# Side-chain changes in a minibinder for a Paenibacillus C40 family peptidase

The site on this Paenibacillus C40 family peptidase is largely polar, with serine-rich loops and lysines interspersed with aromatic side chains. Water already solvates such polar groups well, so a binder must compensate for the hydrogen bonds it displaces.

Target sequence: MKNISLLKQIVKVSTCSAIVWSAITFGAANDNVQAATPASIDLIESSKEYIGTPYLYGAQPGSTSAFDCSSFTQYMFKRFNIWLPRTSAAQASMGKKVEKNALSTGDLVFYKTNGKSISHVAIYAGNNQIIHSASSKGVSIANMNSTYWKNKYVTARRVIK

Starting 63-residue minibinder: EVEFIEANLPDDNEAFVAQLRALAKDKKKLKVRDKDTGYTYTYENGKWYEIDPDDPDEEYRII

This is the structural model for those sequences.
């Protein structure tokens, strides 16, 4: 029934030939496209409460006096019963891969800030913004479309629903 | 005067950070170019950074 209903909808749009966008949308449909969820909104609001917390490379997991990039994501996601591994590189294997054009609030975004390997992780905050613990500013919001972040982007992962 | 070093920095990020810290030991200023990537990193007064060319007021510290 569900699949037949979706198929009828797509066929209906296709037979209305003037709506090529619907056929393209179906062909481009991505299971990873989703609207912000209550949990993802709460995650971002909770993360914003830590803006200004200093950065410390190798910060102790569970500490809130300082974070590194991956200890920040560990701390924030643990509240939602999601236990991320310690390093950004290991976190990049968690959950489901998300294409950049399908990012949703709460997705983990991974960067090669050293130019070579995944070395940074951030949380997508909507509107092309990320929230992260960055070495220069601590917990802060950045524009992911800046030349610096755009050039270092590697992949994204969804672990929260 | 700013010392300039070219090096093949490690691929592993932990080793990469350790190497940069070792190179800057007892220095006030240093520039390091990673020969593998072409990226240049600037050390000054305990901080390592790279400048965003689209926003020169933004300082991207790497450690």
């Amino acid at each position: 029934m569900k699949n037949i209903s979706l198929l009828k909808q797509i066929v209906k749009v296709s037979t209305c030939s003037a709506i090529v966008w619907s056929a393209i949308t179906f062909g481009a449909a991505n299971d990873n496209v989703q609207a912000a969820t209550p949990a993802s909104i709460d995650l971002i609001e909770s993360s914003k409460e830590y803006i200004g917390t200093p950065y410390l490379y190798g910060a102790q997991p569970g500490s809130t006096s300082a974070f590194d990039c991956s200890s920040f994501t560990q701390y924030m996601f643990k509240r939602f019963n999601i236990w991320l591994p310690r390093t950004s590189a290991a976190q990049a294997s968690m959950g489901k891969k998300v294409e950049k054009n399908a990012l949703s609030t709460g997705d983990l975004v991974f960067y090669k800030t050293n130019g070579k390997s995944i070395s940074h992780v951030a949380i997508y905050a909507g509107n092309n913004q990320i929230i992260h613990s960055a070495s220069s500013k601590g917990v802060s919001i950045a524009n992911m479309n800046s030349t610096y972040w755009k050039n270092k982007y590697v992949t994204a992962r969804r672990v929260i629903k | 005067e700013v010392e300039f070093i070219e090096a093949n920095l490690p691929d592993d990020n932990e080793a990469f950070v350790a190497q940069l810290r070792a190179l800057a030991k007892d220095k006030k200023k240093l520039k390091v170019r990673d020969k593998d990537t072409g990226y240049t990193y600037t050390y000054e007064n305990g901080k390592w950074y790279e400048i965003d060319p689209d926003d020169p007021d933004e300082e991207y510290r790497i450690i």

All structures and binding effects here are computed, and none has been tested experimentally. Each mutant is compared with its parent, the best design so far, and only improvements are carried forward.

## F16W + R61S

Binder F16 lies in helix 1 and R61 in strand 5; their contacts are unknown because the starting design cannot be placed reliably. Predicted binding is improved, and this mutant becomes the parent. W16 rests against target N114, while S61 grazes target S135. A broader ring or the loss of a long cationic side chain could help, but the effects cannot be separated here.

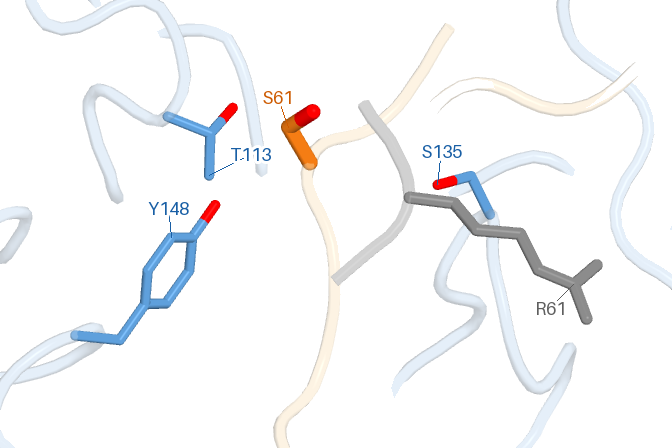
R61S near target T113, S135 and Y148, with the old binder overlaid on the new pose (old side chain gray, new orange, target blue). The close-ups each come from a single predicted structure, whose polar contacts are dashed; the text follows the consensus of the predictions, so the two can differ.

## L9E + Y60R

The backbone of binder loop residue L9 hydrogen-bonds to target K116, and Y60 in strand 5 brushes target Y148 and W149. Predicted binding is greatly reduced. No reliable pose remains. Both changes put charge in place of a largely nonpolar side chain, and either could be responsible.

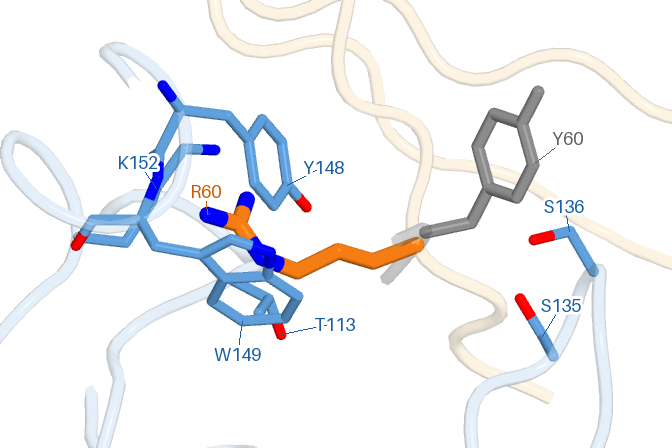
Y60R overlaid on the parent's pose, near target Y148, W149 and K152.

## Y39N

In binder strand 3, Y39 lies against target G115 and K152. Predicted binding is essentially unchanged. Asparagine scarcely reaches either residue, suggesting that the ring's packing contributes little in this parent.

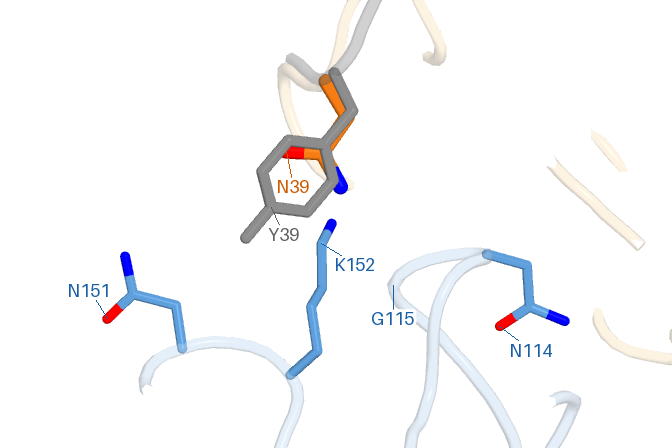
Y39N beside target N114, G115, N151 and K152.

## I62F

Near the binder's C terminus, loop residue I62 makes only glancing contact with target T113 and S135. The mutant is predicted to bind more tightly and becomes the parent. F62 nestles against target T113, H120, A134, Y148 and W149, while binder P53 and D54 gain contacts around target S146 and T147. The benefit may come from the ring's packing, an adjusted pose, or both.

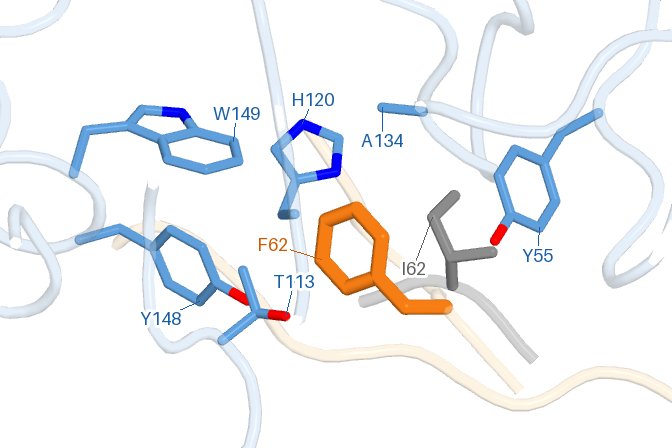
I62F among target T113, H120, A134, Y148 and W149, with the old binder overlaid on the new pose.

## D12E

Binder loop residue D12 has no persistent target partner. Lengthening it leaves predicted binding about the same. E12 skims target S117. Elsewhere, gains that include a salt bridge from binder E59 to target K137 may offset contacts lost by binder D52 and P53.

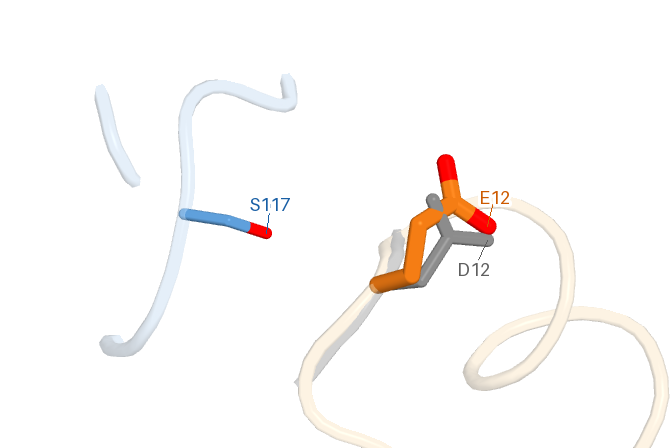
D12E near target S117, with the old binder overlaid on the new pose.

## W16L

W16, in the binder's first helix, packs against target N114. The change is predicted to weaken binding. Leucine still meets N114, but binder D36 loses its salt bridge to target K116, among other rearrangements. The larger indole may help hold neighboring binder residues against this target loop.

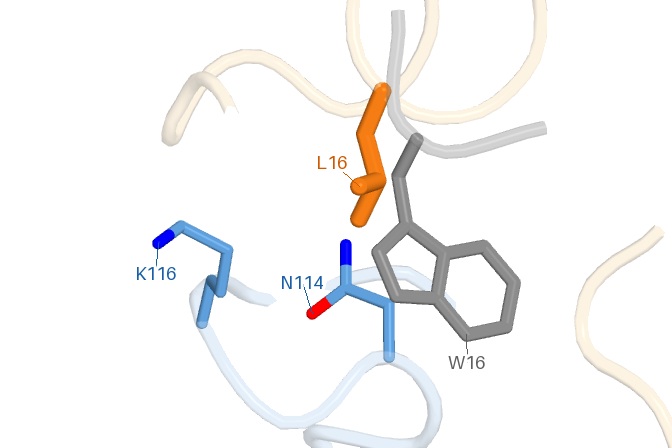
W16L beside target N114 and K116.

## D54E

Binder loop residue D54 touches target S146 and T147, hydrogen-bonding to both the backbone and side chain of T147. The mutant is inferior by the score. Glutamate keeps the side-chain bond but loses the backbone bond and the S146 contact. With charge conserved, the extra methylene probably spoils a short-range fit.

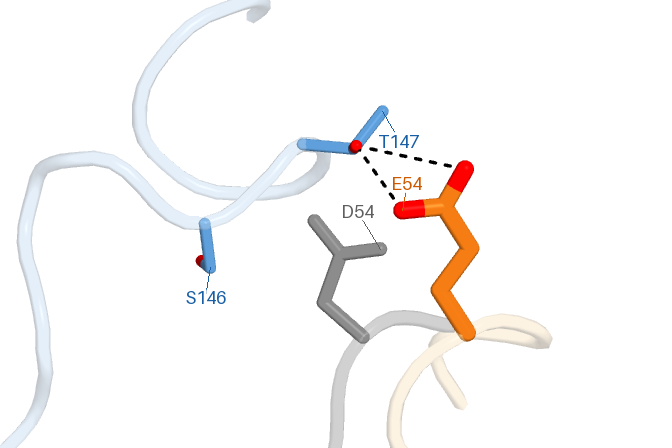
D54E beside target S146 and T147.

## N13F + W16F

In binder helix 1, N13 hydrogen-bonds to target N114 and touches target S119, while W16 leans on N114. Much weaker binding is predicted. Both new rings contact N114, and F13 also meets target Y57 and S119, but the hydrogen bond disappears. So do bonds from binder E59 and Y60 to target S136 and W149. Packing may be a poor substitute for these polar contacts, though neither change is tested alone.

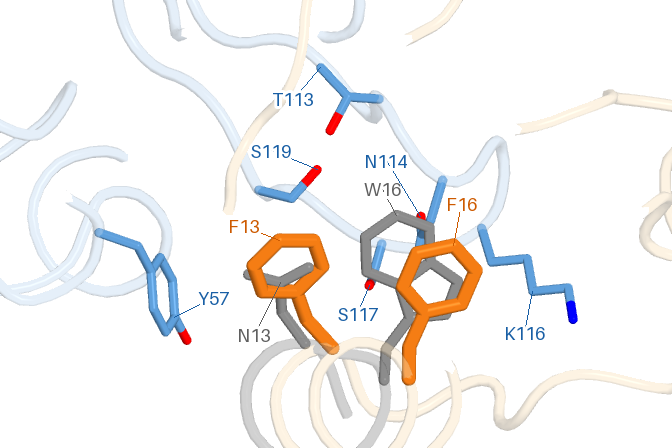
N13F + W16F near target Y57, N114, K116 and S119.

## E14G

Binder E14, also in helix 1, only brushes target Y57. Predicted binding holds steady. Glycine retains that marginal contact, so the carboxylate appears dispensable.

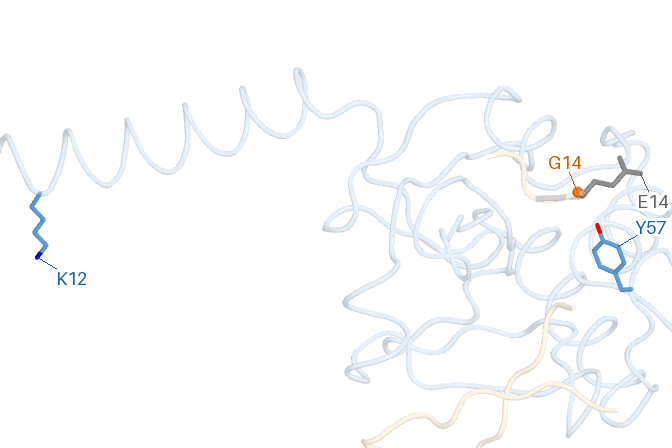
E14G with target K12 and Y57.

## N13D

This change puts a carboxylate in place of the binder N13 amide, which bonds to target N114 and sits against target S119. Predicted binding is reduced. Aspartate preserves both interactions, so local contacts do not explain the result. The charge may be costly to desolvate, and binder P53, D54 and E58 also lose packing farther away.

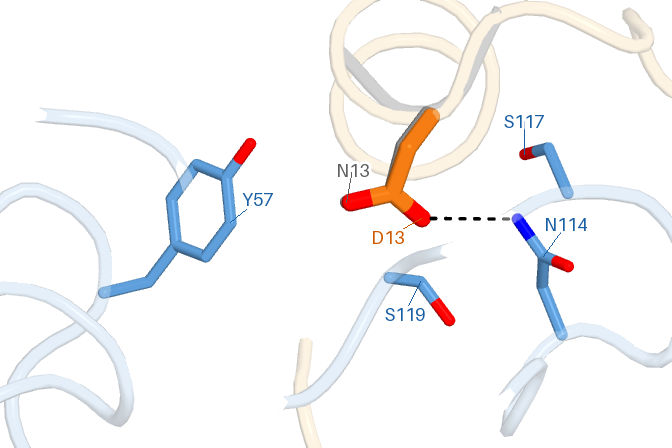
N13D near target Y57, N114, S117 and S119.

## I51V

I51 in binder strand 4 lies just within reach of target Y148. Trimming it has no appreciable effect on predicted binding. Valine makes the same faint contact, consistent with a peripheral position.

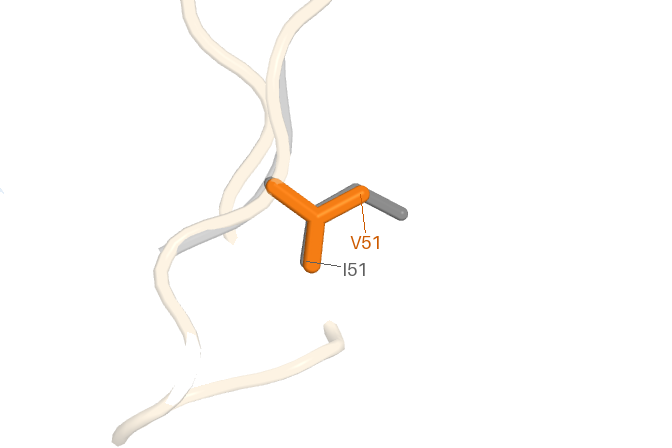
I51V, with no target residue close enough to be drawn.

## F62V

The parent's loop residue F62 contacts target T113, H120, A134, Y148 and W149. Predicted binding is greatly improved, and V62 is carried forward. Valine itself only grazes T113 and Y148. However, binder Y41 gains a hydrogen bond to the T113 backbone, binder P53 meets Y148, and binder S61 meets target Y55, while some contacts with target S146 and K137 vanish.

A compact residue may let the surrounding interface settle more favorably. Size alone cannot be the explanation, since phenylalanine outperforms isoleucine; the ring and the valine may support different arrangements.

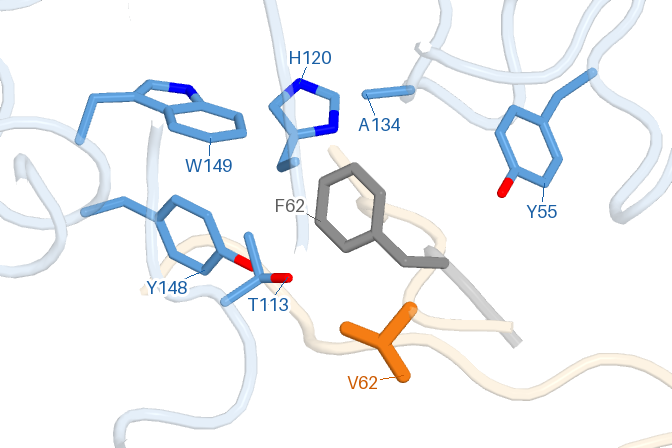
F62V among target Y55, T113, H120, A134, Y148 and W149.

## Y41F

From binder strand 3, Y41 hydrogen-bonds to the backbone of target T113 and N114. Removing its hydroxyl is predicted to weaken binding sharply. Phenylalanine packs against N114 but cannot form those bonds, and binder E50 and P53 lose interactions with target Y148. The hydroxyl likely anchors the wider interface.

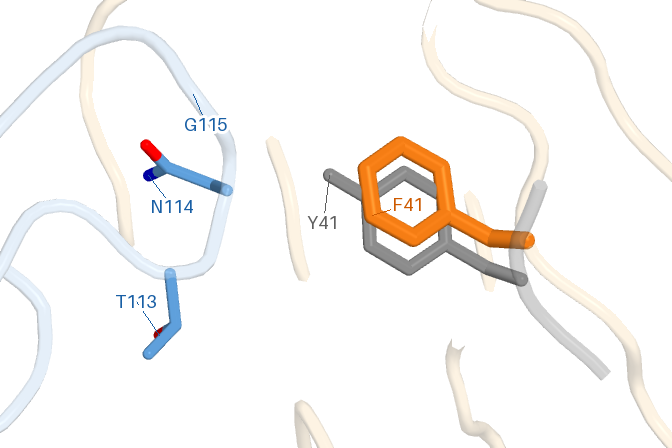
Y41F beside target T113, N114 and G115.

## L9R

Binder L9 engages target K116 from its loop through a backbone hydrogen bond. The mutant is far inferior by the score. It can no longer be placed with confidence. Arginine may repel K116 or disturb nonpolar packing that shapes the binder loop.

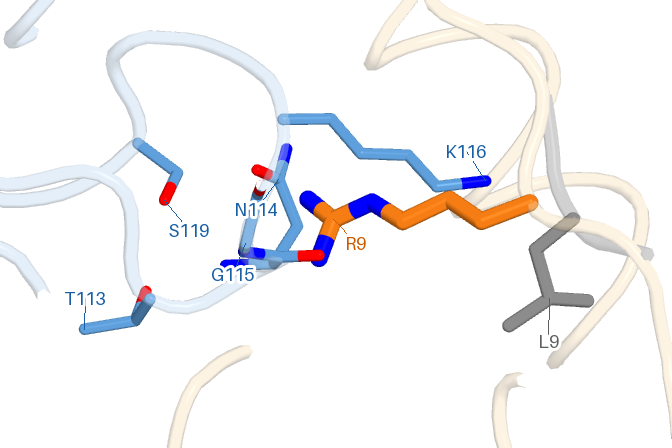
L9R overlaid on the parent's pose, near target N114, G115 and K116.

## S61V

In binder strand 5, S61 touches target Y55 and bonds to the backbone of target A134 through both its own backbone and its hydroxyl. Predicted binding is effectively unchanged. Valine keeps the backbone pairing and Y55 contact and adds packing against target S136, which may compensate for the missing hydroxyl.

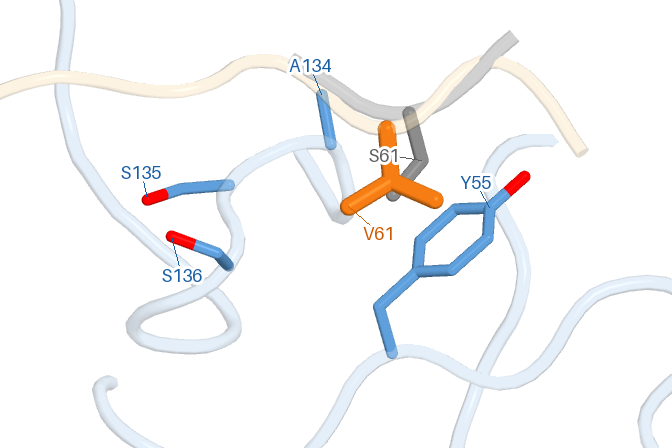
S61V near target Y55, A134, S135 and S136.

## V17L

V17 in binder helix 1 makes slight contact with target Y57. The mutant is predicted to bind far more weakly. Leucine packs more fully against Y57, but binder E58 and E59 lose hydrogen bonds to target S135 and S136, and binder P53 leaves target Y148. The added bulk may lever other parts of the binder out of position.

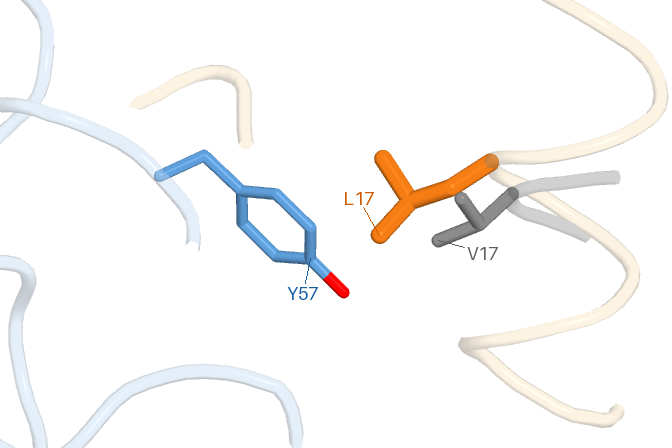
V17L beside target Y57.

## L9F

An aromatic ring replaces binder L9, whose loop backbone bonds to target K116. Predicted binding stays about level. The bond survives, and K116 packs against binder W16 instead of D36. Alongside the arginine and glutamate mutants, this suggests that a nonpolar side chain supports the loop, although L9E is never tested alone.

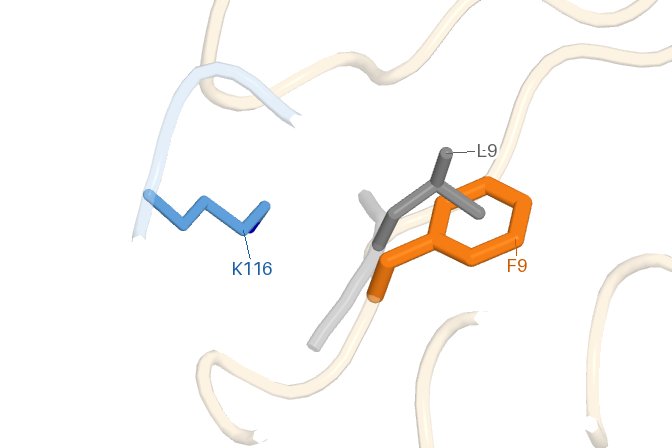
L9F beside target K116.

## D11E

Binder loop residue D11 forms a salt bridge with target K116 and uses its backbone to bond to target S117. There is little difference in predicted binding. Glutamate keeps the backbone bond and touches K116 without the salt bridge. Binder D34 and D36 also pair with this lysine in the parent, perhaps making the loss tolerable.

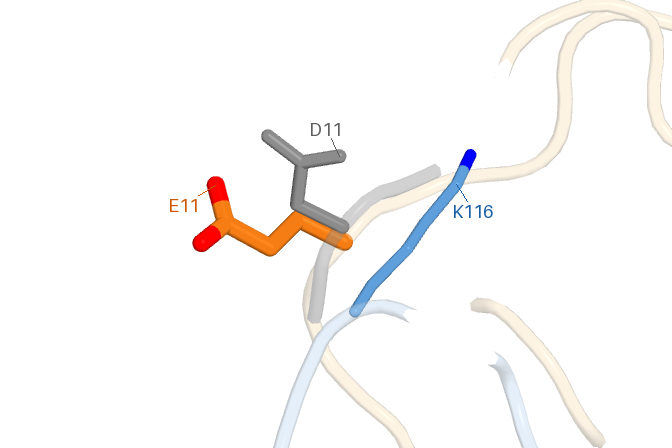
D11E beside target K116.

## F16W + R61S + I62V

The best design overall is the F62V mutant, which differs from the start by F16W + R61S + I62V. Its predicted binding is far stronger than that of the starting design, and its interface is modeled with confidence.

Final sequence: EVEFIEANLPDDNEAWVAQLRALAKDKKKLKVRDKDTGYTYTYENGKWYEIDPDDPDEEYSVI

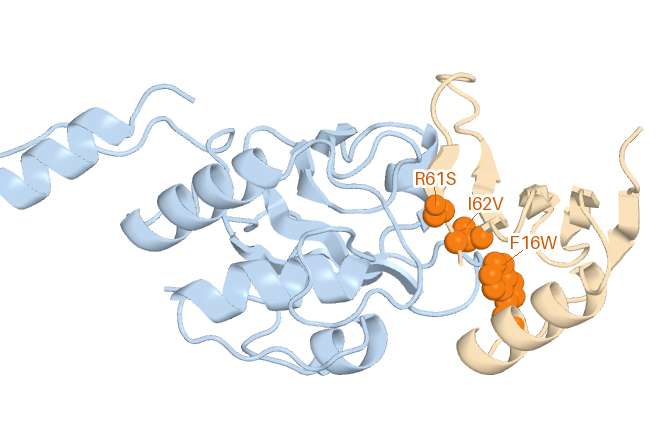
The final complex, with the target pale blue, the binder pale orange and the side chains of F16W + R61S + I62V as orange spheres.

## What the predictions favor

The predictions favor precise polar contacts with the target loop from T113 to S119. Binder position 41 needs the tyrosine hydroxyl, position 13 prefers a neutral amide to a carboxylate, and position 16 does best with tryptophan. Acidic binder residues 11, 34 and 36 surround target K116, while position 9 accepts leucine or phenylalanine.

Elsewhere, the backbones of binder E59 and S61 pair with target S136 and A134, and binder Y60 packs against target Y148 and W149. Serine or valine suits binder position 61, valine is favored at 62, and the short aspartate at 54 fits target T147. Binder positions 11, 12, 14, 39 and 51 tolerate the changes tried.

The models argue against charge at binder positions 9 and 13, longer side chains at 17 and 54, and loss of the hydroxyl at 41. Extra packing at one residue can cost hydrogen bonds elsewhere, so each change is best judged by how the whole binder sits on the target.